# Side-chain swaps in a nanobody against LolB

The target is the outer-membrane lipoprotein LolB of Escherichia coli.

LolB sequence: CSVTTPKGPGKSPDSPQWRQHQQDVRNLNQYQTRGAFAYISDQQKVYARFFWQQTGQDRYRLLLTNPLGSTELELNAQPGNVQLVDNKGQRYTADDAEEMIGKLTGMPIPLNSLRQWILGLPGDATDYKLDDQYRLSEITYSQNGKNWKVVYGGYDTKTQPAMPANMELTDGGQRIKLKMDNWIVK

Starting nanobody, numbered sequentially rather than by an antibody scheme: QVQLVETGGGLVQPGGSLRLSCTASGFDFWFLLIRWVRQAPGKGLEWLSGIEEPVDSITYADSVKGRFTISRDNAKNTLYLQMNSLQPDDTAVYFCAAGLPLFDIMTRVPRGITYWGQGTQVTVSS

Structure prediction before any mutation:
């Protein structure tokens, strides 16, 4: 089985093994993953499949499709230039992907932090815990009136370094669930 | 193509216990919104218990609080209903039901598909 669930007491964030893991992840030049995404709140519940690809610093592509395979949105981001195409072919442009997604879809996804969190890196967060394999198990992060808790449910060990296989983000009455079916890393 | 299969029904005496299982296939169980429902003879559907998203709260109908316990095992793709202190009026076909919320992201119009198991009979009698 290439996906493992954390066991035992967590390790210290001060450990050299955690520093090495973070370095290994940061040394990746390109990566992509695909899987399933759910956004759940009192107002809407959205299930989609996703494809996430990063091919350069600050260059990434996000594709969301419904379970029947039709594209819901495609986002291409690069410094200062974010483009989104919706399911009717309408094009939108902006400077900030997180703000654009929130305004257009009503889902305030913390995309700027998620770019790090999806890789198993804490980003700007300083309040986090490790599992017994020196990888993130939990992040707590507060910014701009939002209090995110991120829980990692397992890691894909088919890659080196191991990459998150599933994670869940909650903020009050909303929840985001991600399952990464596989990773391709370079 | 979600399939739900209930097991664990049967004949039990008043005061007895049964544990029902619902195993899902054809979709990732982690994303399914799953609950237990029953239909007594000649009656409509009665919701019993579910794990409510987004915050993973567990809720029960008043008729079963304290006697029934819902739980799930994501590794086995299985939802459970532990039923204690069964009485004759608990006699029913018990179903698990799963929702897959589909939603037009841009227009925010809710859509959903509900999948049902075939049900398992529970009979409480002397």
């Amino acid at each position: 089985c290439s996906v493992t669930t954390p066991k035992g007491p967590g390790k210290s964030p001060d450990s050299p093994q955690w520093r090495q893991h973070q370095q290994d992840v940061r040394n990746l030049n390109q990566y992509q993953t695909r899987g399933a995404f759910a956004y759940i709140s009192d107002q809407q519940k959205v299930y989609a499949r996703f494809f996430w690809q990063q091919t350069g610093q600050d260059r990434y592509r996000l594709l969301l499709t419904n379970p029947l395979g039709s594209t819901e949105l495609e986002l291409n981001a690069q410094p200062g230039n974010v483009q989104l195409v919706d399911n009717k072919g309408q094009r939108y442009t902006a400077d900030d992907a997180e703000e654009m997604i929130g305004k257009l879809t009503g889902m305030p996804i913390p995309l700027n932090s998620l770019r790090q969190w999806i890789l198993g890196l804490p980003g700007d967060a300083t309040d986090y815990k490790l599992d017994d394999q020196y990888r993130l198990s939990e992040i707590t992060y507060s910014q701009n009136g939002k209090n995110w808790k991120v829980v990692y449910g397992g890691y894909d060990t088919k890659t080196q370094p191991a990459m998150p296989a599933n994670m869940e983000l909650t903020d009050g009455g909303q929840r985001i669930k991600l399952k990464m079916d596989n990773w391709i890393v370079k | 193509q979600v399939q739900l299969v209930e097991t664990g029904g049967g004949l039990v005496q008043p005061g007895g216990s049964l544990r029902l299982s619902c195993t899902a296939s054809g979709f990732d169980f982690w994303f399914l919104l799953i609950r237990w429902v029953r239909q007594a003879p000649g009656k409509g559907l009665e919701w019993l218990s579910g794990i409510e998203e987004p915050v993973d709260s567990i809720t029960y109908a008043d008729s079963v609080k304290g006697r029934f316990t819902i739980s799930r095992d994501n590794a086995k793709n299985t939802l459970y209903l532990q039923m204690n202190s069964l009485q004759p009026d608990d006699t029913a076909v018990y179903f698990c039901a799963a929702g897959l919320p589909l939603f037009d992201i841009m227009t925010r119009v809710p859509r959903g598909i509900t999948y049902w198991g075939q049900g398992t009979q529970v009979t409480v009698s002397s």

All structures and binding effects described here are computed predictions, and none has been measured.

## Val55Ala, Pro101Thr and Met106Phe

These swaps give a far better predicted binder than the starting nanobody. In CDR3, Met106 lies against LolB Asp86, Tyr92 and Leu104; Phe106 gives up Tyr92 but adds LolB Leu73, Leu84, Asn87 and Thr105. In CDR2, Ala55 makes a backbone hydrogen bond to LolB Arg175, which valine only grazes. Thr101 loses proline's marginal contacts. The ring plausibly suits its leucine-rich surroundings, but no swap can be credited alone. This variant becomes the parent.

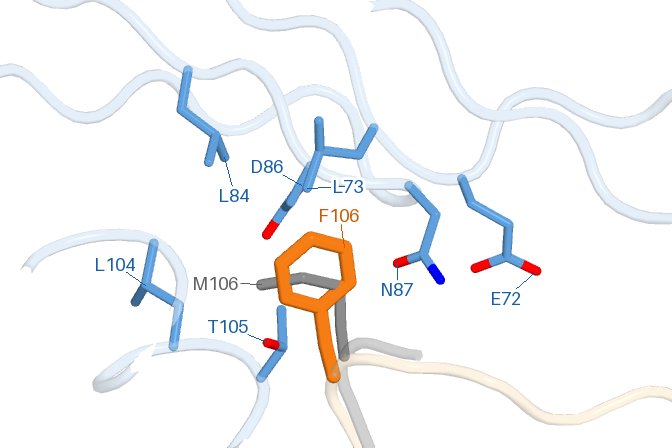
Met106Phe, with the old side chain gray, the new one orange, and LolB residues including Leu73, Leu84 and Leu104 blue. In every panel, a dashed line is a polar contact in that particular model; the text goes by what most predictions agree on, which may be fewer bonds.

## Leu33Lys, Pro54Ala and Thr101Pro

The variant is a poorer predicted binder than the parent and is dropped. Ala54 keeps proline's contacts with LolB Tyr47 and Lys177. Pro101 also meets Tyr47, while binder Glu52 loses its bonds to LolB Lys45 and Tyr47. Neither residue at CDR1 position 33 steadily touches the target, so any cost of the lysine is probably indirect.

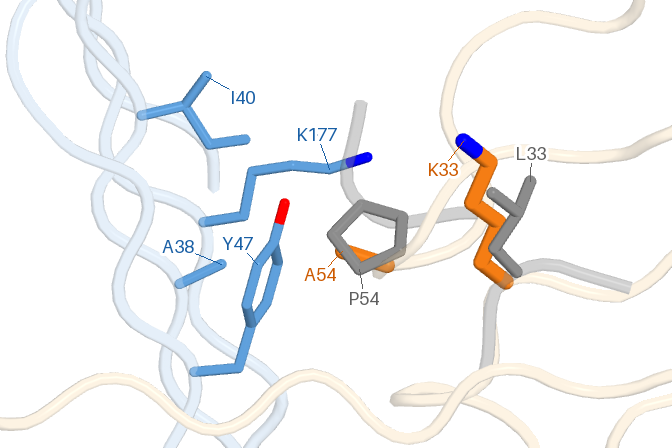
Pro54Ala and Leu33Lys, shown with LolB Tyr47 and Lys177.

## Pro54Ala and Phe103Thr

A better predicted binder results, and both swaps enter the parent. Phe103 rests on LolB Gln44 and Val46, whereas the smaller, polar Thr103 keeps Val46 and hydrogen-bonds to the backbone of LolB Lys45. Ala54 preserves proline's contacts, and binder Ile105 gains a backbone hydrogen bond to LolB Glu72. A closer fit of CDR3 may explain the gain, although neither swap is isolated.

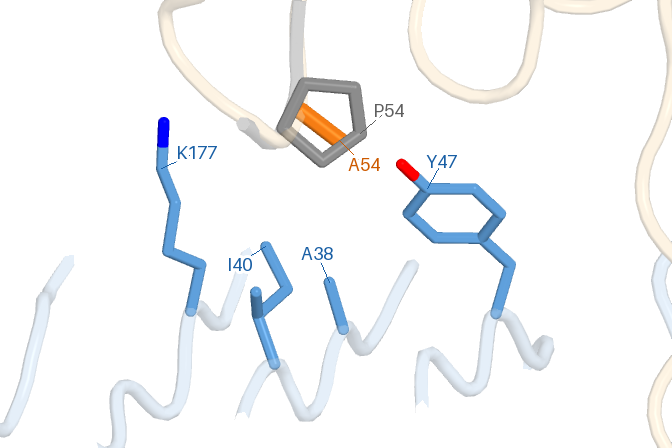
Pro54Ala, shown with LolB Ala38, Ile40, Tyr47 and Lys177.

## Asp28Gln

Predicted binding is essentially unchanged, so the parent stays. In CDR1, Asp28 forms a salt bridge with LolB Lys179, while neutral Gln28 merely brushes LolB Arg49. The bridge therefore appears dispensable.

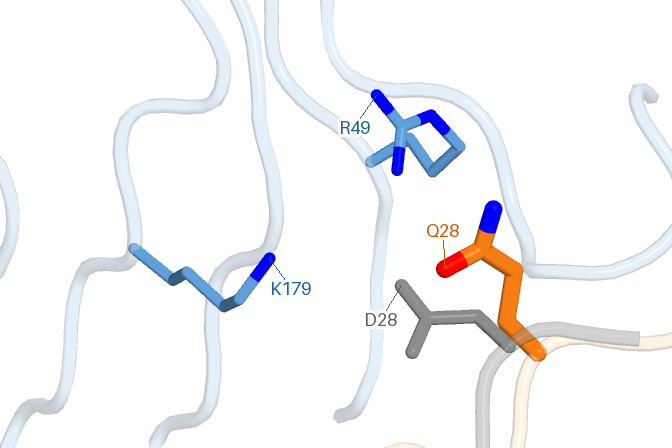
Asp28Gln, shown with LolB Arg49 and Lys179.

## Thr103Ile and Ile105Tyr

This pair makes a far poorer predicted binder and is discarded. Ile103 touches LolB Gln44 and Val46 but loses threonine's hydrogen bond to the target backbone. Tyr105 stays among LolB Val46, Leu73 and Met107 and reaches Leu64, but loses the contact with LolB Thr105 and the backbone bond to Glu72. The missing bonds, or a bulky phenol in a largely nonpolar site, could be responsible.

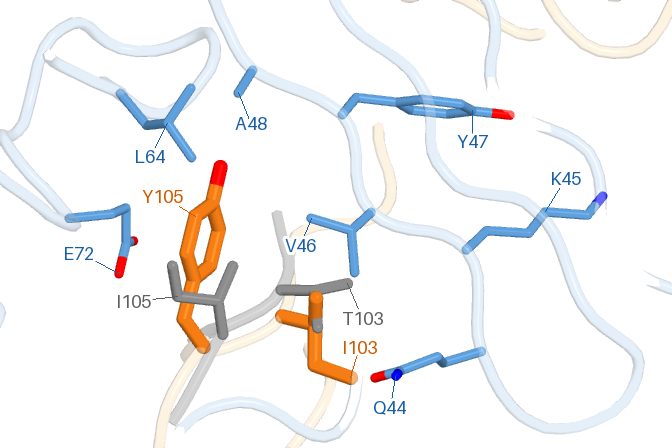
Ile105Tyr and Thr103Ile, shown with LolB Lys45, Val46, Leu64 and Glu72.

## Glu53Ile and Phe106Arg

The variant roughly matches the parent in predicted binding and is not adopted. Arg106 exchanges the ring's broad packing for a salt bridge with LolB Asp86, which may compensate. Glu53 hardly reaches LolB Lys177, and Ile53 has no stable partner. Binder Asp56 loses its bridges to LolB Arg175 and Lys177 but also escapes the like charge of Glu168.

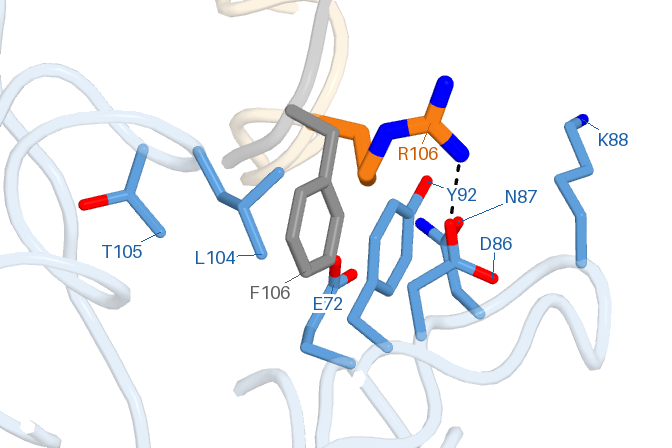
Phe106Arg, shown with LolB Asp86, Asn87 and Leu104.

## Leu102Ile, Asp104His and Tyr115Leu

These CDR3 swaps yield a far poorer predicted binder and are rejected. In the parent, Leu102 covers the LolB loop of Asn66, Pro67 and Leu68, Asp104 hydrogen-bonds to LolB Asn87, and Tyr115 makes no lasting target contact. The variant cannot be placed reliably on LolB, so its contacts offer no explanation.

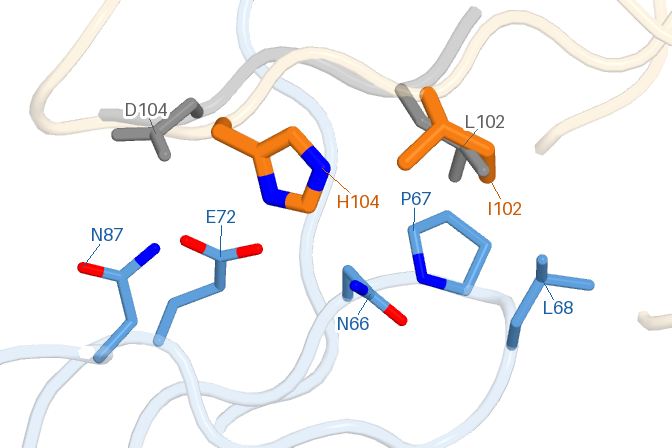
Leu102Ile and Asp104His, shown with LolB Pro67, Leu68, Glu72 and Asn87.

## Asp28Trp, Phe31Val and Phe106Asn

The result is a far poorer predicted binder, and the parent is retained. The swaps remove the charge that pairs with LolB Lys179 and two well-packed rings: Phe31, beside LolB Tyr47 and Pro67, and Phe106, among the target's leucines. Lost hydrophobic packing is a plausible cause, but the modelled complex is too uncertain to confirm it.

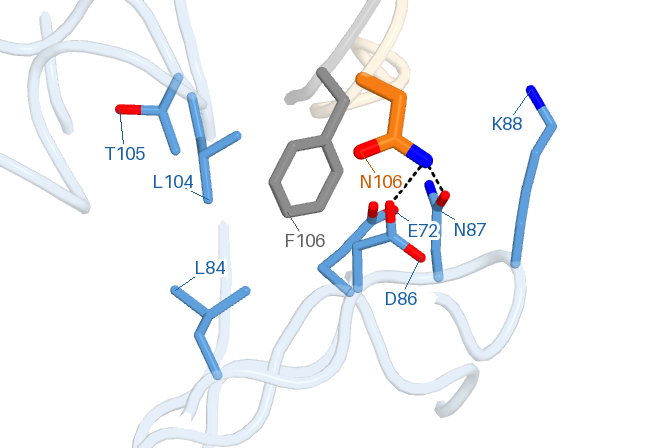
Phe106Asn, shown with LolB Leu84, Asp86, Asn87 and Leu104.

## Glu52Val

This swap leaves predicted binding about level and is not kept. In CDR2, Glu52 makes a salt bridge with LolB Lys45 and a hydrogen bond with Tyr47; valine can make neither. Binder Asp56 also loses its bridges, while binder Asp104 gains one with LolB Lys88. Either the CDR2 charge pairs contribute little overall or the new pair offsets their loss.

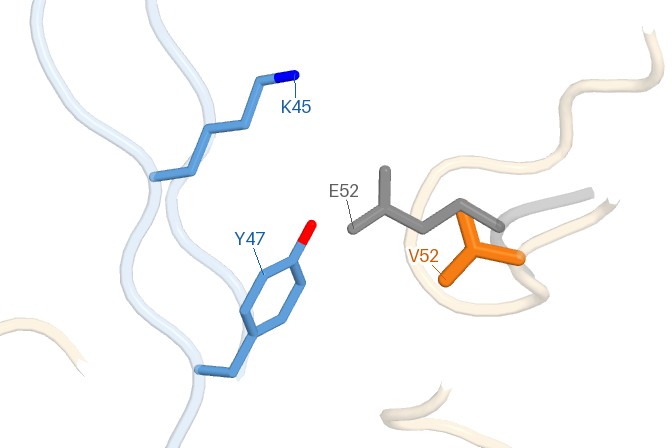
Glu52Val, shown with LolB Lys45 and Tyr47.

## Asp28Trp

On its own, Asp28Trp gives a slightly poorer predicted binder, so aspartate stays. The indole lies against LolB Arg49 and Asp181, but the bridge to LolB Lys179 disappears, as does binder Trp30's contact with that lysine. So small a penalty suggests that the earlier triple swap suffers mainly from Phe31Val, Phe106Asn or the combination.

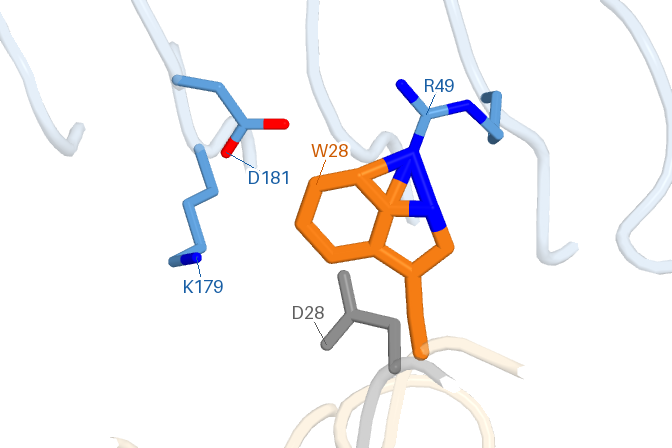
Asp28Trp, shown with LolB Arg49, Lys179 and Asp181.

## Phe27Asp and Phe31Val

This CDR1 variant is a poorer predicted binder and is set aside. Phe27 rests on LolB Pro67 and Leu68, a nonpolar surface that charged Asp27 does not engage. Phe31 spans LolB Ala36, Tyr47, Ala48, Arg49 and Pro67, of which the shorter Val31 reaches only Tyr47. Reduced aromatic packing probably accounts for the decline, though each ring's share is unknown.

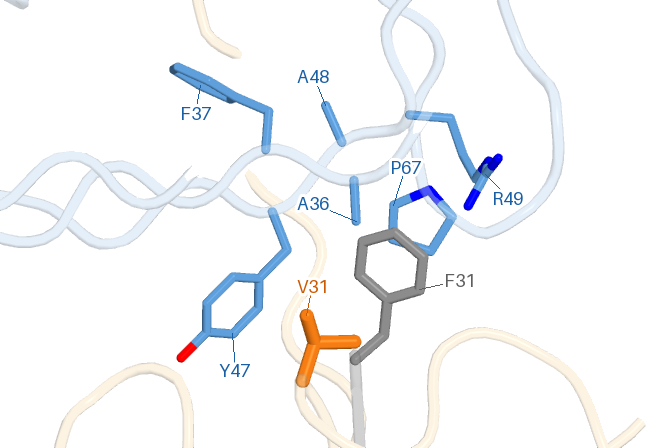
Phe31Val, shown with LolB Ala36, Tyr47, Arg49 and Pro67.

## Thr101Asn

The variant is a slightly better predicted binder and becomes the parent. Asn101 keeps threonine's contact with LolB Tyr47 and adds a hydrogen bond to the backbone of Lys45, in the same strand. Binder Thr103 meanwhile loses its own bond to that backbone and its contact with LolB Val46, a trade that may explain why the gain is small.

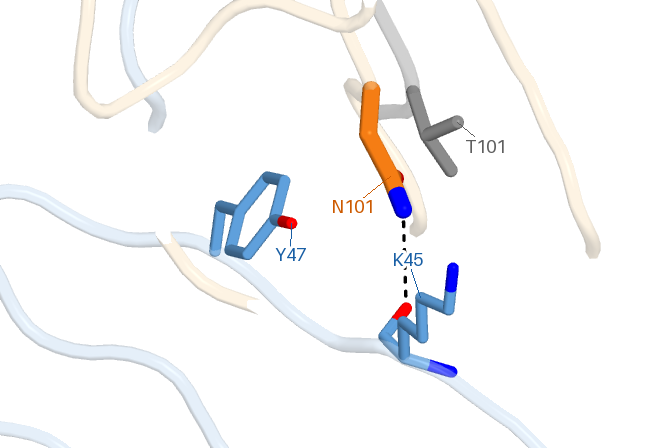
Thr101Asn, shown with LolB Lys45 and Tyr47.

## Glu53Ile, Gly99Ile and Asn101Pro

Together these produce a poorer predicted binder, and none is carried forward. Pro101 still touches LolB Tyr47 but cannot donate a hydrogen bond to the Lys45 backbone. Neither isoleucine finds a steady target contact. The lost bond may matter, as may the restriction of CDR3 when a glycine is removed and a proline added.

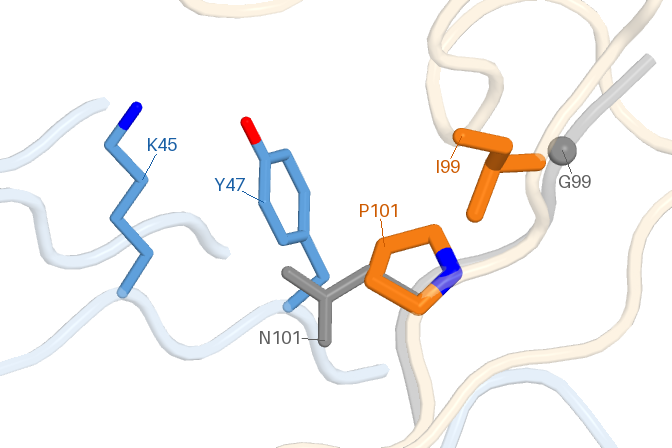
Asn101Pro and Gly99Ile, shown with LolB Lys45 and Tyr47.

## Asn101Thr, Val109Thr and Thr114Asp

This combination is a poorer predicted binder than the parent, which stands. Thr101 here holds neither of asparagine's partners, LolB Lys45 and Tyr47. Binder positions 109 and 114 lack stable target contacts before and after. Since the difference at 101 is slight in isolation, the other swaps may add an indirect cost.

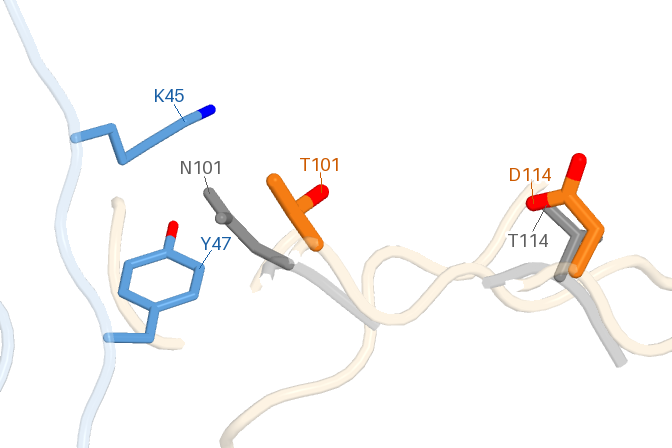
Asn101Thr and Thr114Asp, shown with LolB Lys45 and Tyr47.

## Glu53Trp, Ile105Met and Phe106Val

The variant is a comparable predicted binder and does not replace the parent. Flexible Met105 keeps most of isoleucine's partners and adds LolB Leu64 and Leu73. Val106 retains only Leu73 from the ring's contacts, and Trp53 does not engage the target. The methionine's reach, with new hydrogen bonds from binder Arg108 to the backbone of LolB Lys103 and Leu104, may balance the lost packing.

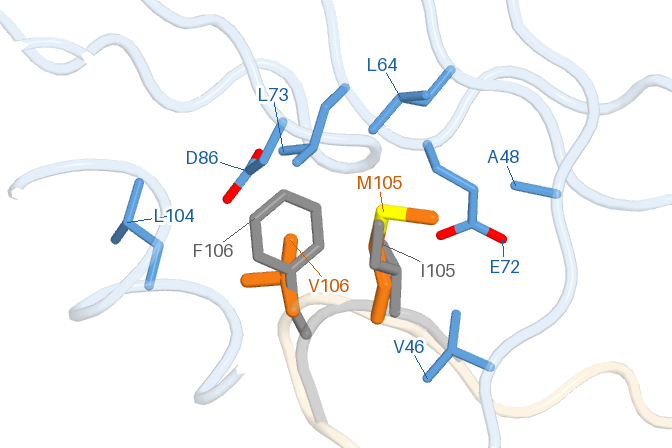
Ile105Met and Phe106Val, shown with LolB Val46, Leu64 and Leu73.

## The resulting design and what LolB favors

The best design carries Pro54Ala, Val55Ala, Pro101Asn, Phe103Thr and Met106Phe. It is a far better predicted binder than the starting nanobody, and its interface is modelled with confidence.

Final sequence: QVQLVETGGGLVQPGGSLRLSCTASGFDFWFLLIRWVRQAPGKGLEWLSGIEEAADSITYADSVKGRFTISRDNAKNTLYLQMNSLQPDDTAVYFCAAGLNLTDIFTRVPRGITYWGQGTQVTVSS

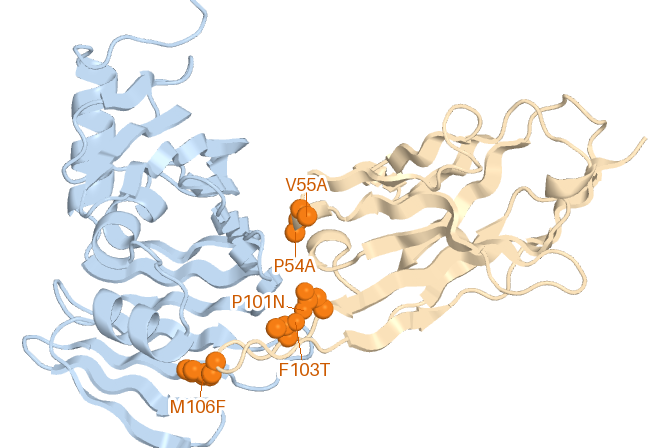
The final complex, with LolB pale blue, the nanobody pale orange and side chains that differ from the start as orange spheres.

The predictions favor hydrophobic packing from CDR1 and CDR3. Aromatic Phe27, Trp30 and Phe31 together cover LolB's strands around Ala36 and Tyr47 and its Pro67–Leu68 loop, which binder Leu100 and Leu102 also contact. Binder position 105 appears to suit isoleucine or methionine against LolB Val46 and Met107. Phe106 packs broadly near LolB Leu73 and Leu104, although arginine and valine are tolerated there alongside other swaps.

Among polar contacts, the predictions favor a small hydrogen-bond donor at binder position 101 or 103, facing the LolB Lys45 backbone. Binder Ala54 and Ala55 bond through their backbones to LolB Lys177 and Arg175. The salt bridges of binder Asp28, Glu52 and Asp56 seem less important, and position 53 accepts varied side chains.

The models disfavor removing the rings at binder positions 27 and 31 together, combining Ile103 with Tyr105, and combining Ile102, His104 and Leu115. Proline at 101 also looks best avoided, though all of these cautions rest on variants with several swaps.